A tyrosine on a helix of ribosomal RNA small subunit methyltransferase G, from Leptospira borgpetersenii serovar Hardjo-bovis, marks the site addressed here by a 120-residue nanobody (VHH). Acidic residues flank this tyrosine, and nearby loops add lysines, a serine, an alanine and another tyrosine. All structures and binding effects described are model predictions, and experiments might show otherwise.

Target sequence: MQDPEKFSIESIKERLKERFPKEMDEIIYFFDLELICKFTLFLKEKNEVGGFFSKRDSMEILDRHVLESIYHVYRITKKIGSWKGIQLGDAGTGPGIPGFFFRCLKAYPVVVLIDSQKRKLSHTESFVRSNRITDLKFQFIRTEESKLSLNYVVSRGFIPYPYSVEAVSNLIKIGGTYVPFLGKHDIDVKLEEKVLSYSGFRLESSEDLSSLEFLGMRHIKFLKKISSPRHGYPRTWKDISKESKSGNGKDRID

Starting binder sequence: QVQLQESGGGLVQPGGSLRLSCAASGFTFSSHDMNWVRQAPEKGLEWVSAIFKENDNAYYKDSVKGRFTVSRDNAKNTLYLQMNSLKPEDAAQYYCAKPVFRGSKLGWYRGQGTQVTVSS

Structure prediction before any mutation:
Amino acid sequence: MQDPEKFSIESIKERLKERFPKEMDEIIYFFDLELICKFTLFLKEKNEVGGFFSKRDSMEILDRHVLESIYHVYRITKKIGSWKGIQLGDAGTGPGIPGFFFRCLKAYPVVVLIDSQKRKLSHTESFVRSNRITDLKFQFIRTEESKLSLNYVVSRGFIPYPYSVEAVSNLIKIGGTYVPFLGKHDIDVKLEEKVLSYSGFRLESSEDLSSLEFLGMRHIKFLKKISSPRHGYPRTWKDISKESKSGNGKDRID
Amino acid sequence: QVQLQESGGGLVQPGGSLRLSCAASGFTFSSHDMNWVRQAPEKGLEWVSAIFKENDNAYYKDSVKGRFTVSRDNAKNTLYLQMNSLKPEDAAQYYCAKPVFRGSKLGWYRGQGTQVTVSS
Repeated sequence: MQDPEKFSIESIKERLKERFPKEMDEIIYFFDLELICKFTLFLKEKNEVGGFFSKRDSMEILDRHVLESIYHVYRITKKIGSWKGIQLGDAGTGPGIPGFFFRCLKAYPVVVLIDSQKRKLSHTESFVRSNRITDLKFQFIRTEESKLSLNYVVSRGFIPYPYSVEAVSNLIKIGGTYVPFLGKHDIDVKLEEKVLSYSGFRLESSEDLSSLEFLGMRHIKFLKKISSPRHGYPRTWKDISKESKSGNGKDRID
Repeated sequence: QVQLQESGGGLVQPGGSLRLSCAASGFTFSSHDMNWVRQAPEKGLEWVSAIFKENDNAYYKDSVKGRFTVSRDNAKNTLYLQMNSLKPEDAAQYYCAKPVFRGSKLGWYRGQGTQVTVSS
């Protein structure tokens, strides 16, 4: 019997049963719950002393960062089937979210956590080293400066979609896939088509994650790189970021 | 036809050791994750250990970690479970198993099993 005052694997299982009762068995089978538990405790500790997240109790970290990430990873894994021989990048990973949770699969890809800001990610690197976690790599650089060529890239809370596609385009080999973690279906379809076109991507599928409704609307897109970007693309991160943050218009239209 | 045949069970004293084997046929053994599950008289079917095809990483139920070792020999289509420091609560029918999902509910395709009895 776990001490009810301690966070444990049983705490994770109880929350999975509450939030994903239909998927719980498959999730437990796919994941290394011990590693998830260790990482969750690390996140709670660093948030309490270093403010990794906005001020939130331990329950919000579990739902908003851990369970949400686990469910995204689970759904992507089911769609892909196997991570054998796959390298996956997490662009703008922060403290390793969601990218670390791909490494928490029992049958995991090689994961690269990419973020130019060192504060959160350097603590995660120390955690990974202390626990001797293999096949998890770090790049402390801007996405556009990376010379990696990856099979998959994911992102959460990065440059706003669809501009995130342009921002990650050089990280992904032709035939590879970008899977941004998204919220509401509120994007201008014409803008999406334009950015995908000049970045060399095609939308393969979009999937609503209805089991995450307790957090609000969530969906993912599978975007396949079918060609090199058009001449002049990707633009510099500065230019992409500036356009994505245009304050006068939620209408980044045409 | 997929066939899984377990062997190596028996009677041991607490603290003793046993090595279980599972002969597999009728499928490409090296292309599948393999598992050990067990069933005690007063309990349902319980997962014990897994070894994954992609990386041969082994995973264990907490109560057996450090005492049990799963391994596989792909050339011989054989799965093994080395059980050390056996306890009375380890007594069960042990099955070699492949996962089977109906929707997201986990079931097991398994052999007939081999009995492990732990008694003083």

Residues are numbered sequentially along each chain, not by an antibody scheme. In the starting model, binder F52, P99, F101 and W108 surround target Y29, and binder D33 hydrogen-bonds to it. CDR2 meets the target loops carrying S82, K84 and K106 to Y108, while the binder's framework K65 forms a salt bridge with target E34. Each variant is compared with its parent, the best design up to that point.

The Y59→P form of the binder is predicted to grip the target less tightly. In the parent, this CDR2 tyrosine lies against target D32 and K106 and hydrogen-bonds to the K106 backbone. With proline, the binder cannot be placed reliably. Proline has neither the reach nor the broad face of tyrosine, and it may also distort the local backbone.

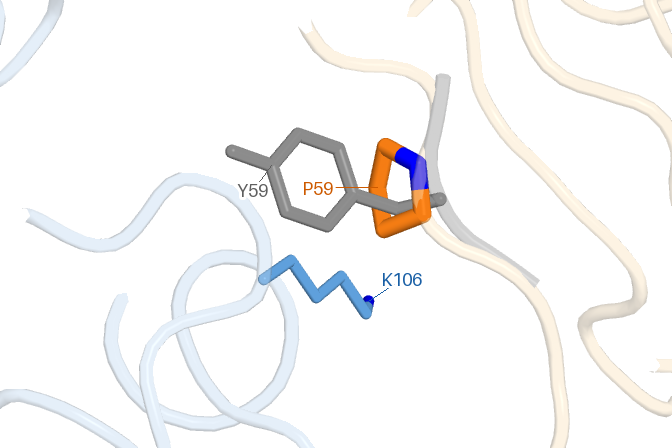
Binder Y59→P near target K106, with the parent overlaid on the new pose, the old side chain in gray, the new one in orange and the target residue in blue. In every panel, a dashed line is a polar contact in that particular model; a bond that most other predictions lack is treated as absent in the text.

The mutation P99→S weakens predicted affinity for the target. P99, in CDR3, rests against target Y29, whereas the serine variant has no dependable modelled position. A proline ring makes a good nonpolar partner for an aromatic face, and a small polar side chain probably cannot stand in for it.

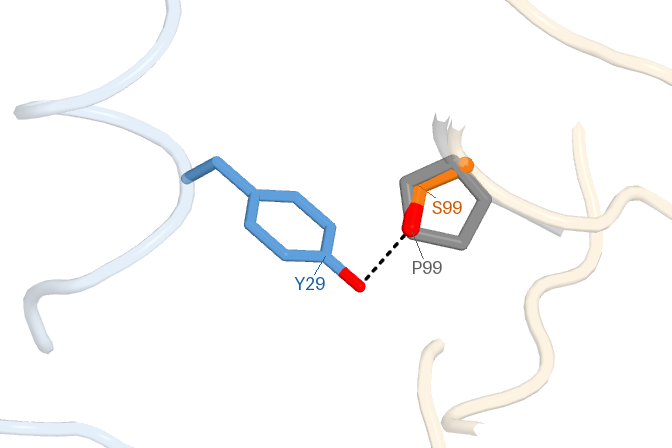
Binder P99→S, shown with target Y29.

Applied to the parent, F101→Y is computed to disfavor binding. This CDR3 phenylalanine contacts target E26 and Y29, and adding a hydroxyl leaves the arrangement of the complex uncertain. The tip of the ring may lack either the room or a hydrogen-bonding partner for a polar group.

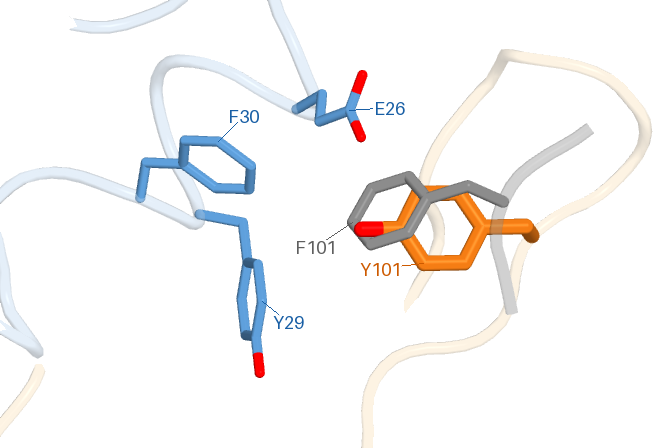
Binder F101→Y, shown with target E26, Y29 and F30.

The S104→D form is expected to hold the target less tightly. In CDR3, S104 touches target E23 and hydrogen-bonds to E26 and Y74. Aspartate would bring a negative charge next to those glutamates, so repulsion is a likely cause, although the variant's pose is too uncertain to confirm it. The starting design remains the parent.

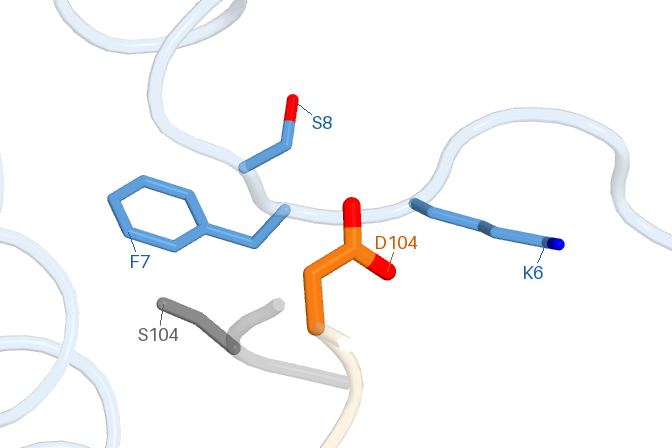
Binder S104→D with target K6, F7 and S8, the parent overlaid on the new pose.

The mutation K53→Y improves predicted affinity for the target. The CDR2 lysine makes no consistent contact, while the tyrosine hydrogen-bonds to target S82. The gain plausibly comes from this added contact, perhaps helped by the removal of a positive charge near target K84. K53→Y is carried forward.

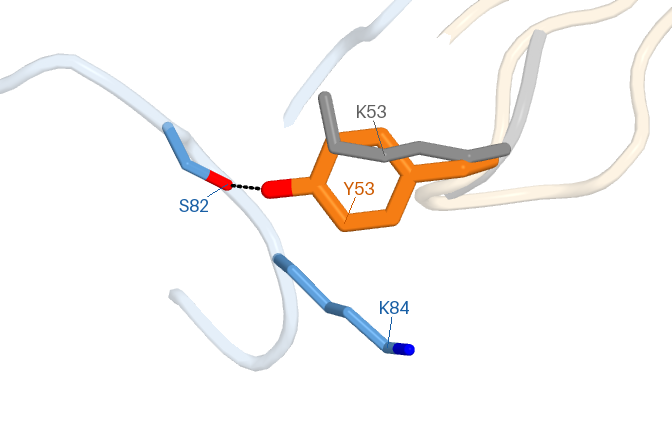
Binder K53→Y, shown with target S82 and K84.

Applied to this new parent, E54→D strongly disfavors modelled binding. E54, also in CDR2, hydrogen-bonds to target S82 and lies against K84 and A107, but the aspartate variant yields no trustworthy complex. Since the charge is unchanged, geometry is the likelier explanation. Aspartate is shorter by one methylene, offering less nonpolar surface and holding its carboxylate closer to the backbone.

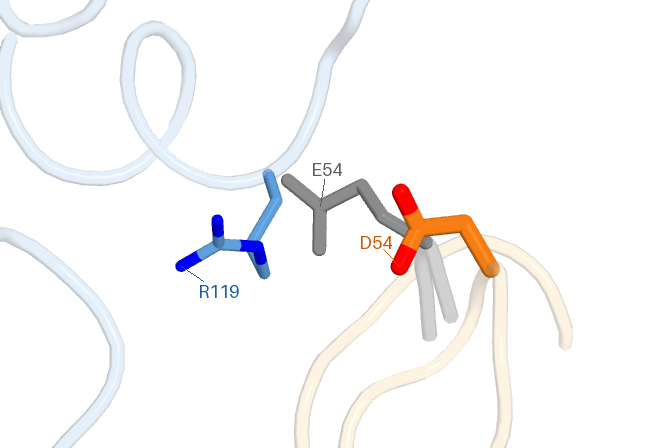
Binder E54→D with target R119, the parent overlaid on the new pose.

The N35→I form is predicted to grip the target far less tightly. In the current parent, N35 of CDR1 both touches target Y29 and hydrogen-bonds to it. With isoleucine, the binder's placement becomes unreliable. The branched hydrocarbon cannot make that bond, which suggests that Y29 benefits from a polar partner among its nonpolar neighbors.

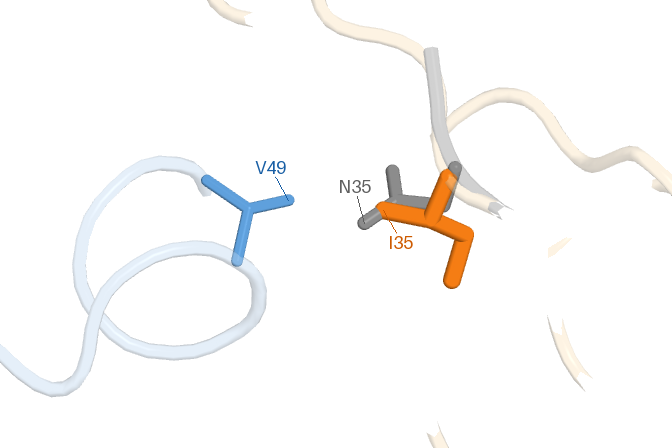
Binder N35→I with target V49, the parent overlaid on the new pose.

The mutation G103→D raises computed affinity for the target. The CDR3 glycine only grazes target E26, and the aspartate only brushes target K22, so direct contacts do not explain the result. Attraction to the lysine or a less flexible loop might contribute. G103→D joins K53→Y in the parent.

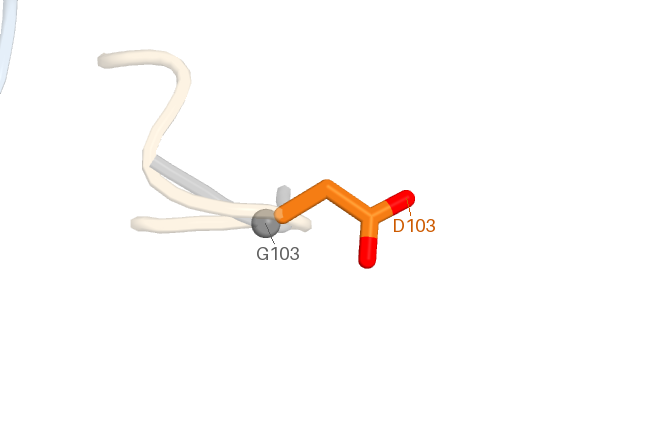
Binder G103→D, with no target residue close enough to be drawn.

Applied to the parent that now carries D103, S104→D is predicted to disfavor binding strongly. Here the serine sits against target E26 and hydrogen-bonds to it, and its replacement again leaves the pose unresolved. A charged aspartate cannot donate that bond and probably repels the glutamate. The same residue type thus fares very differently at adjacent binder positions.

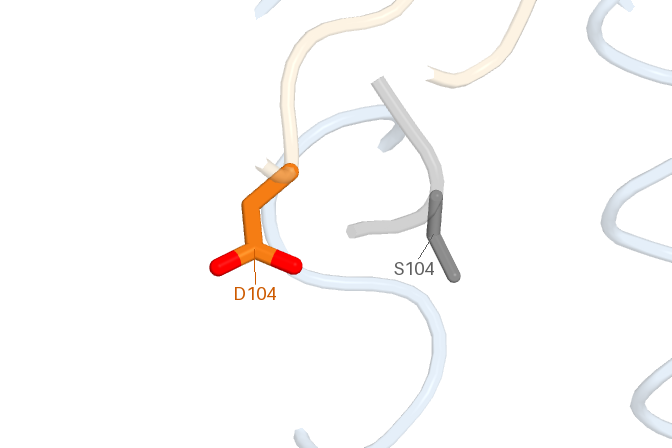
Binder S104→D, the parent overlaid on the new pose, with no target residue within drawing range.

The E54→D form of this parent is modelled to hold the target far less tightly. The glutamate still engages target S82, K84 and A107, and shortening it once more gives no credible placement. The intervening change in CDR3 evidently does not make aspartate acceptable in this part of CDR2.

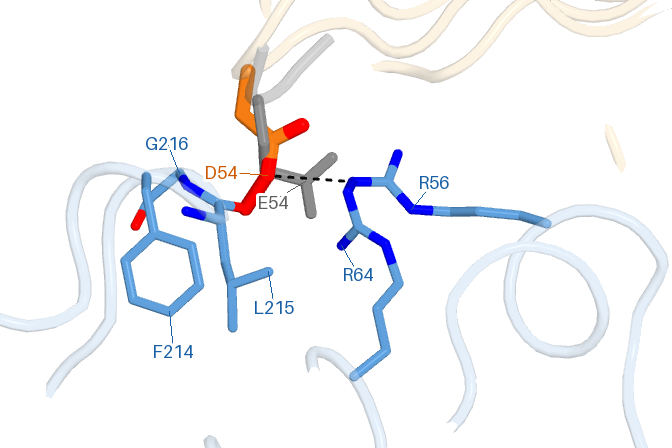
Binder E54→D with target R56, R64, F214, L215 and G216, the parent overlaid on the new pose.

The mutation E54→V greatly improves predicted affinity for the target. Position 54 gives up its hydrogen bond to target S82 and its contact with K84, and the valine nestles against A107 and Y108 as the binder shifts. Binder S31 and Y53 now touch target K84, and Y53 hydrogen-bonds to its backbone. Meanwhile, binder N55 and Y59 lose their bonds to the target K106 backbone, and binder N57 loses its bond to target Y108. A compact nonpolar side chain probably suits the alanine methyl and tyrosine ring better than either acid does, and the resettled interface appears to outweigh the lost bonds. E54→V is carried forward.

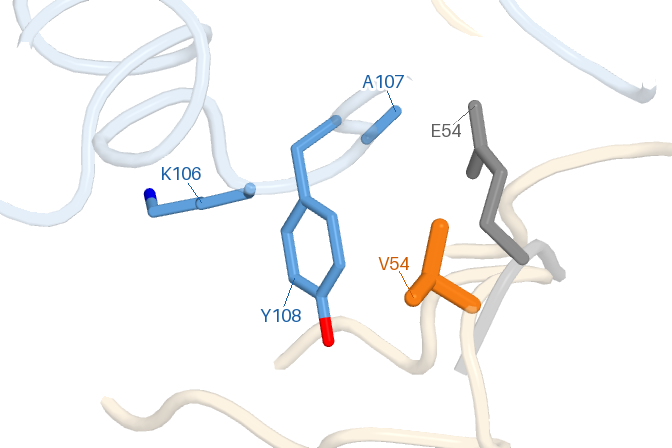
Binder E54→V with target K106, A107 and Y108, the parent overlaid on the new pose.

Applied to the updated parent, Y59→D is expected to disfavor binding sharply. Y59 still lies along target D32 and K106, whereas the aspartate variant cannot be positioned with confidence. As with proline, the loss of the aromatic surface is a likely cause, and repulsion from target D32 may add to it.

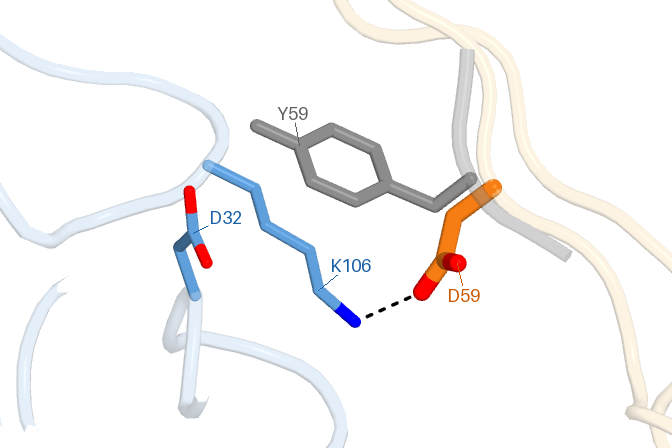
Binder Y59→D, shown with target D32 and K106.

The Y53→F form is computed to grip the target much less tightly. Phenylalanine keeps the contact with target K84 but loses both the hydrogen bond to its backbone and the contact with A107. Binder V54 moves from target Y108 to K84, binder S31 leaves K84, and binder N55 loses the bond it makes to Y108 in the parent. Binder N57 gains a contact with target Y108 and binder Y59 regains its bond to the K106 backbone, but these apparently do not compensate. Because the mutation removes only a hydroxyl, that group probably holds CDR2 in register on the target loops.

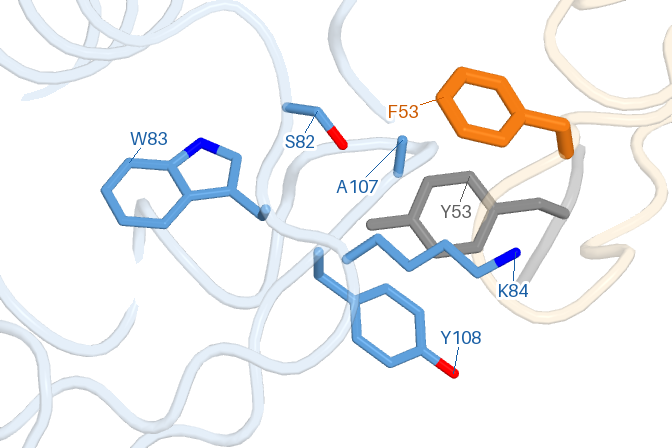
Binder Y53→F, shown with target S82, W83, K84, A107 and Y108.

The binder mutation W108→Y greatly weakens predicted affinity for the target. The CDR3 tryptophan presses against target Y29, while the tyrosine makes no lasting contact, and binder S31 also parts from target K84. The smaller ring probably cannot span the distance that the indole covers.

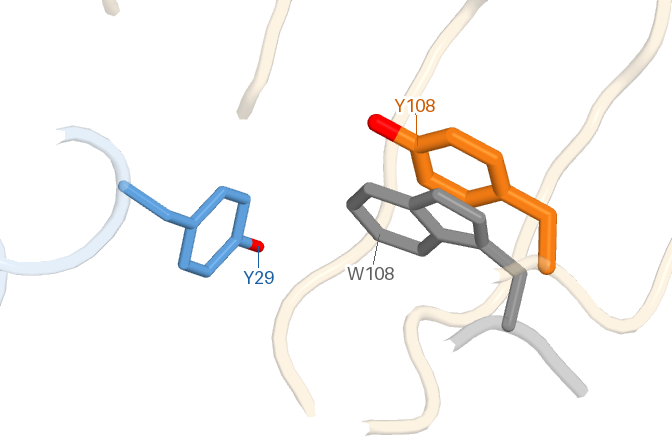
Binder W108→Y, shown with target Y29.

The best design overall is K53→Y/E54→V/G103→D. It is predicted to bind far better than the starting design, and its interface is modelled with confidence.

Final binder sequence: QVQLQESGGGLVQPGGSLRLSCAASGFTFSSHDMNWVRQAPEKGLEWVSAIFYVNDNAYYKDSVKGRFTVSRDNAKNTLYLQMNSLKPEDAAQYYCAKPVFRDSKLGWYRGQGTQVTVSS

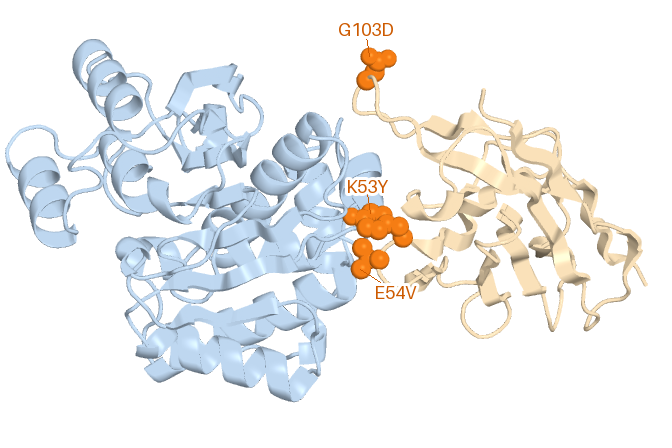
The whole final complex, with the target in pale blue, the binder in pale orange and the side chains of K53→Y/E54→V/G103→D as orange spheres.

The predictions favor a binder that encloses target Y29 while also holding the neighboring loops. Binder F52, P99, F101, L106 and W108 supply aromatic and aliphatic surfaces around Y29, and N35 supplies a hydrogen bond. On the loop side, the preferred binder residues are a tyrosine at 53, whose hydroxyl can reach the target K84 backbone, a small hydrophobic residue such as valine at 54 against target A107 and Y108, and a tyrosine at 59 across target D32 and K106. Beside target E23 and E26, neutral serine is favored at binder position 104, while aspartate helps at 103 for reasons that remain unclear.

The models argue against aspartate at binder positions 54, 59 and 104, proline at 59, isoleucine at 35, serine at 99 and the smaller tyrosine ring at 108. They also caution against treating phenylalanine and tyrosine as interchangeable, since the hydroxyl is favored at 53 and disfavored at 101.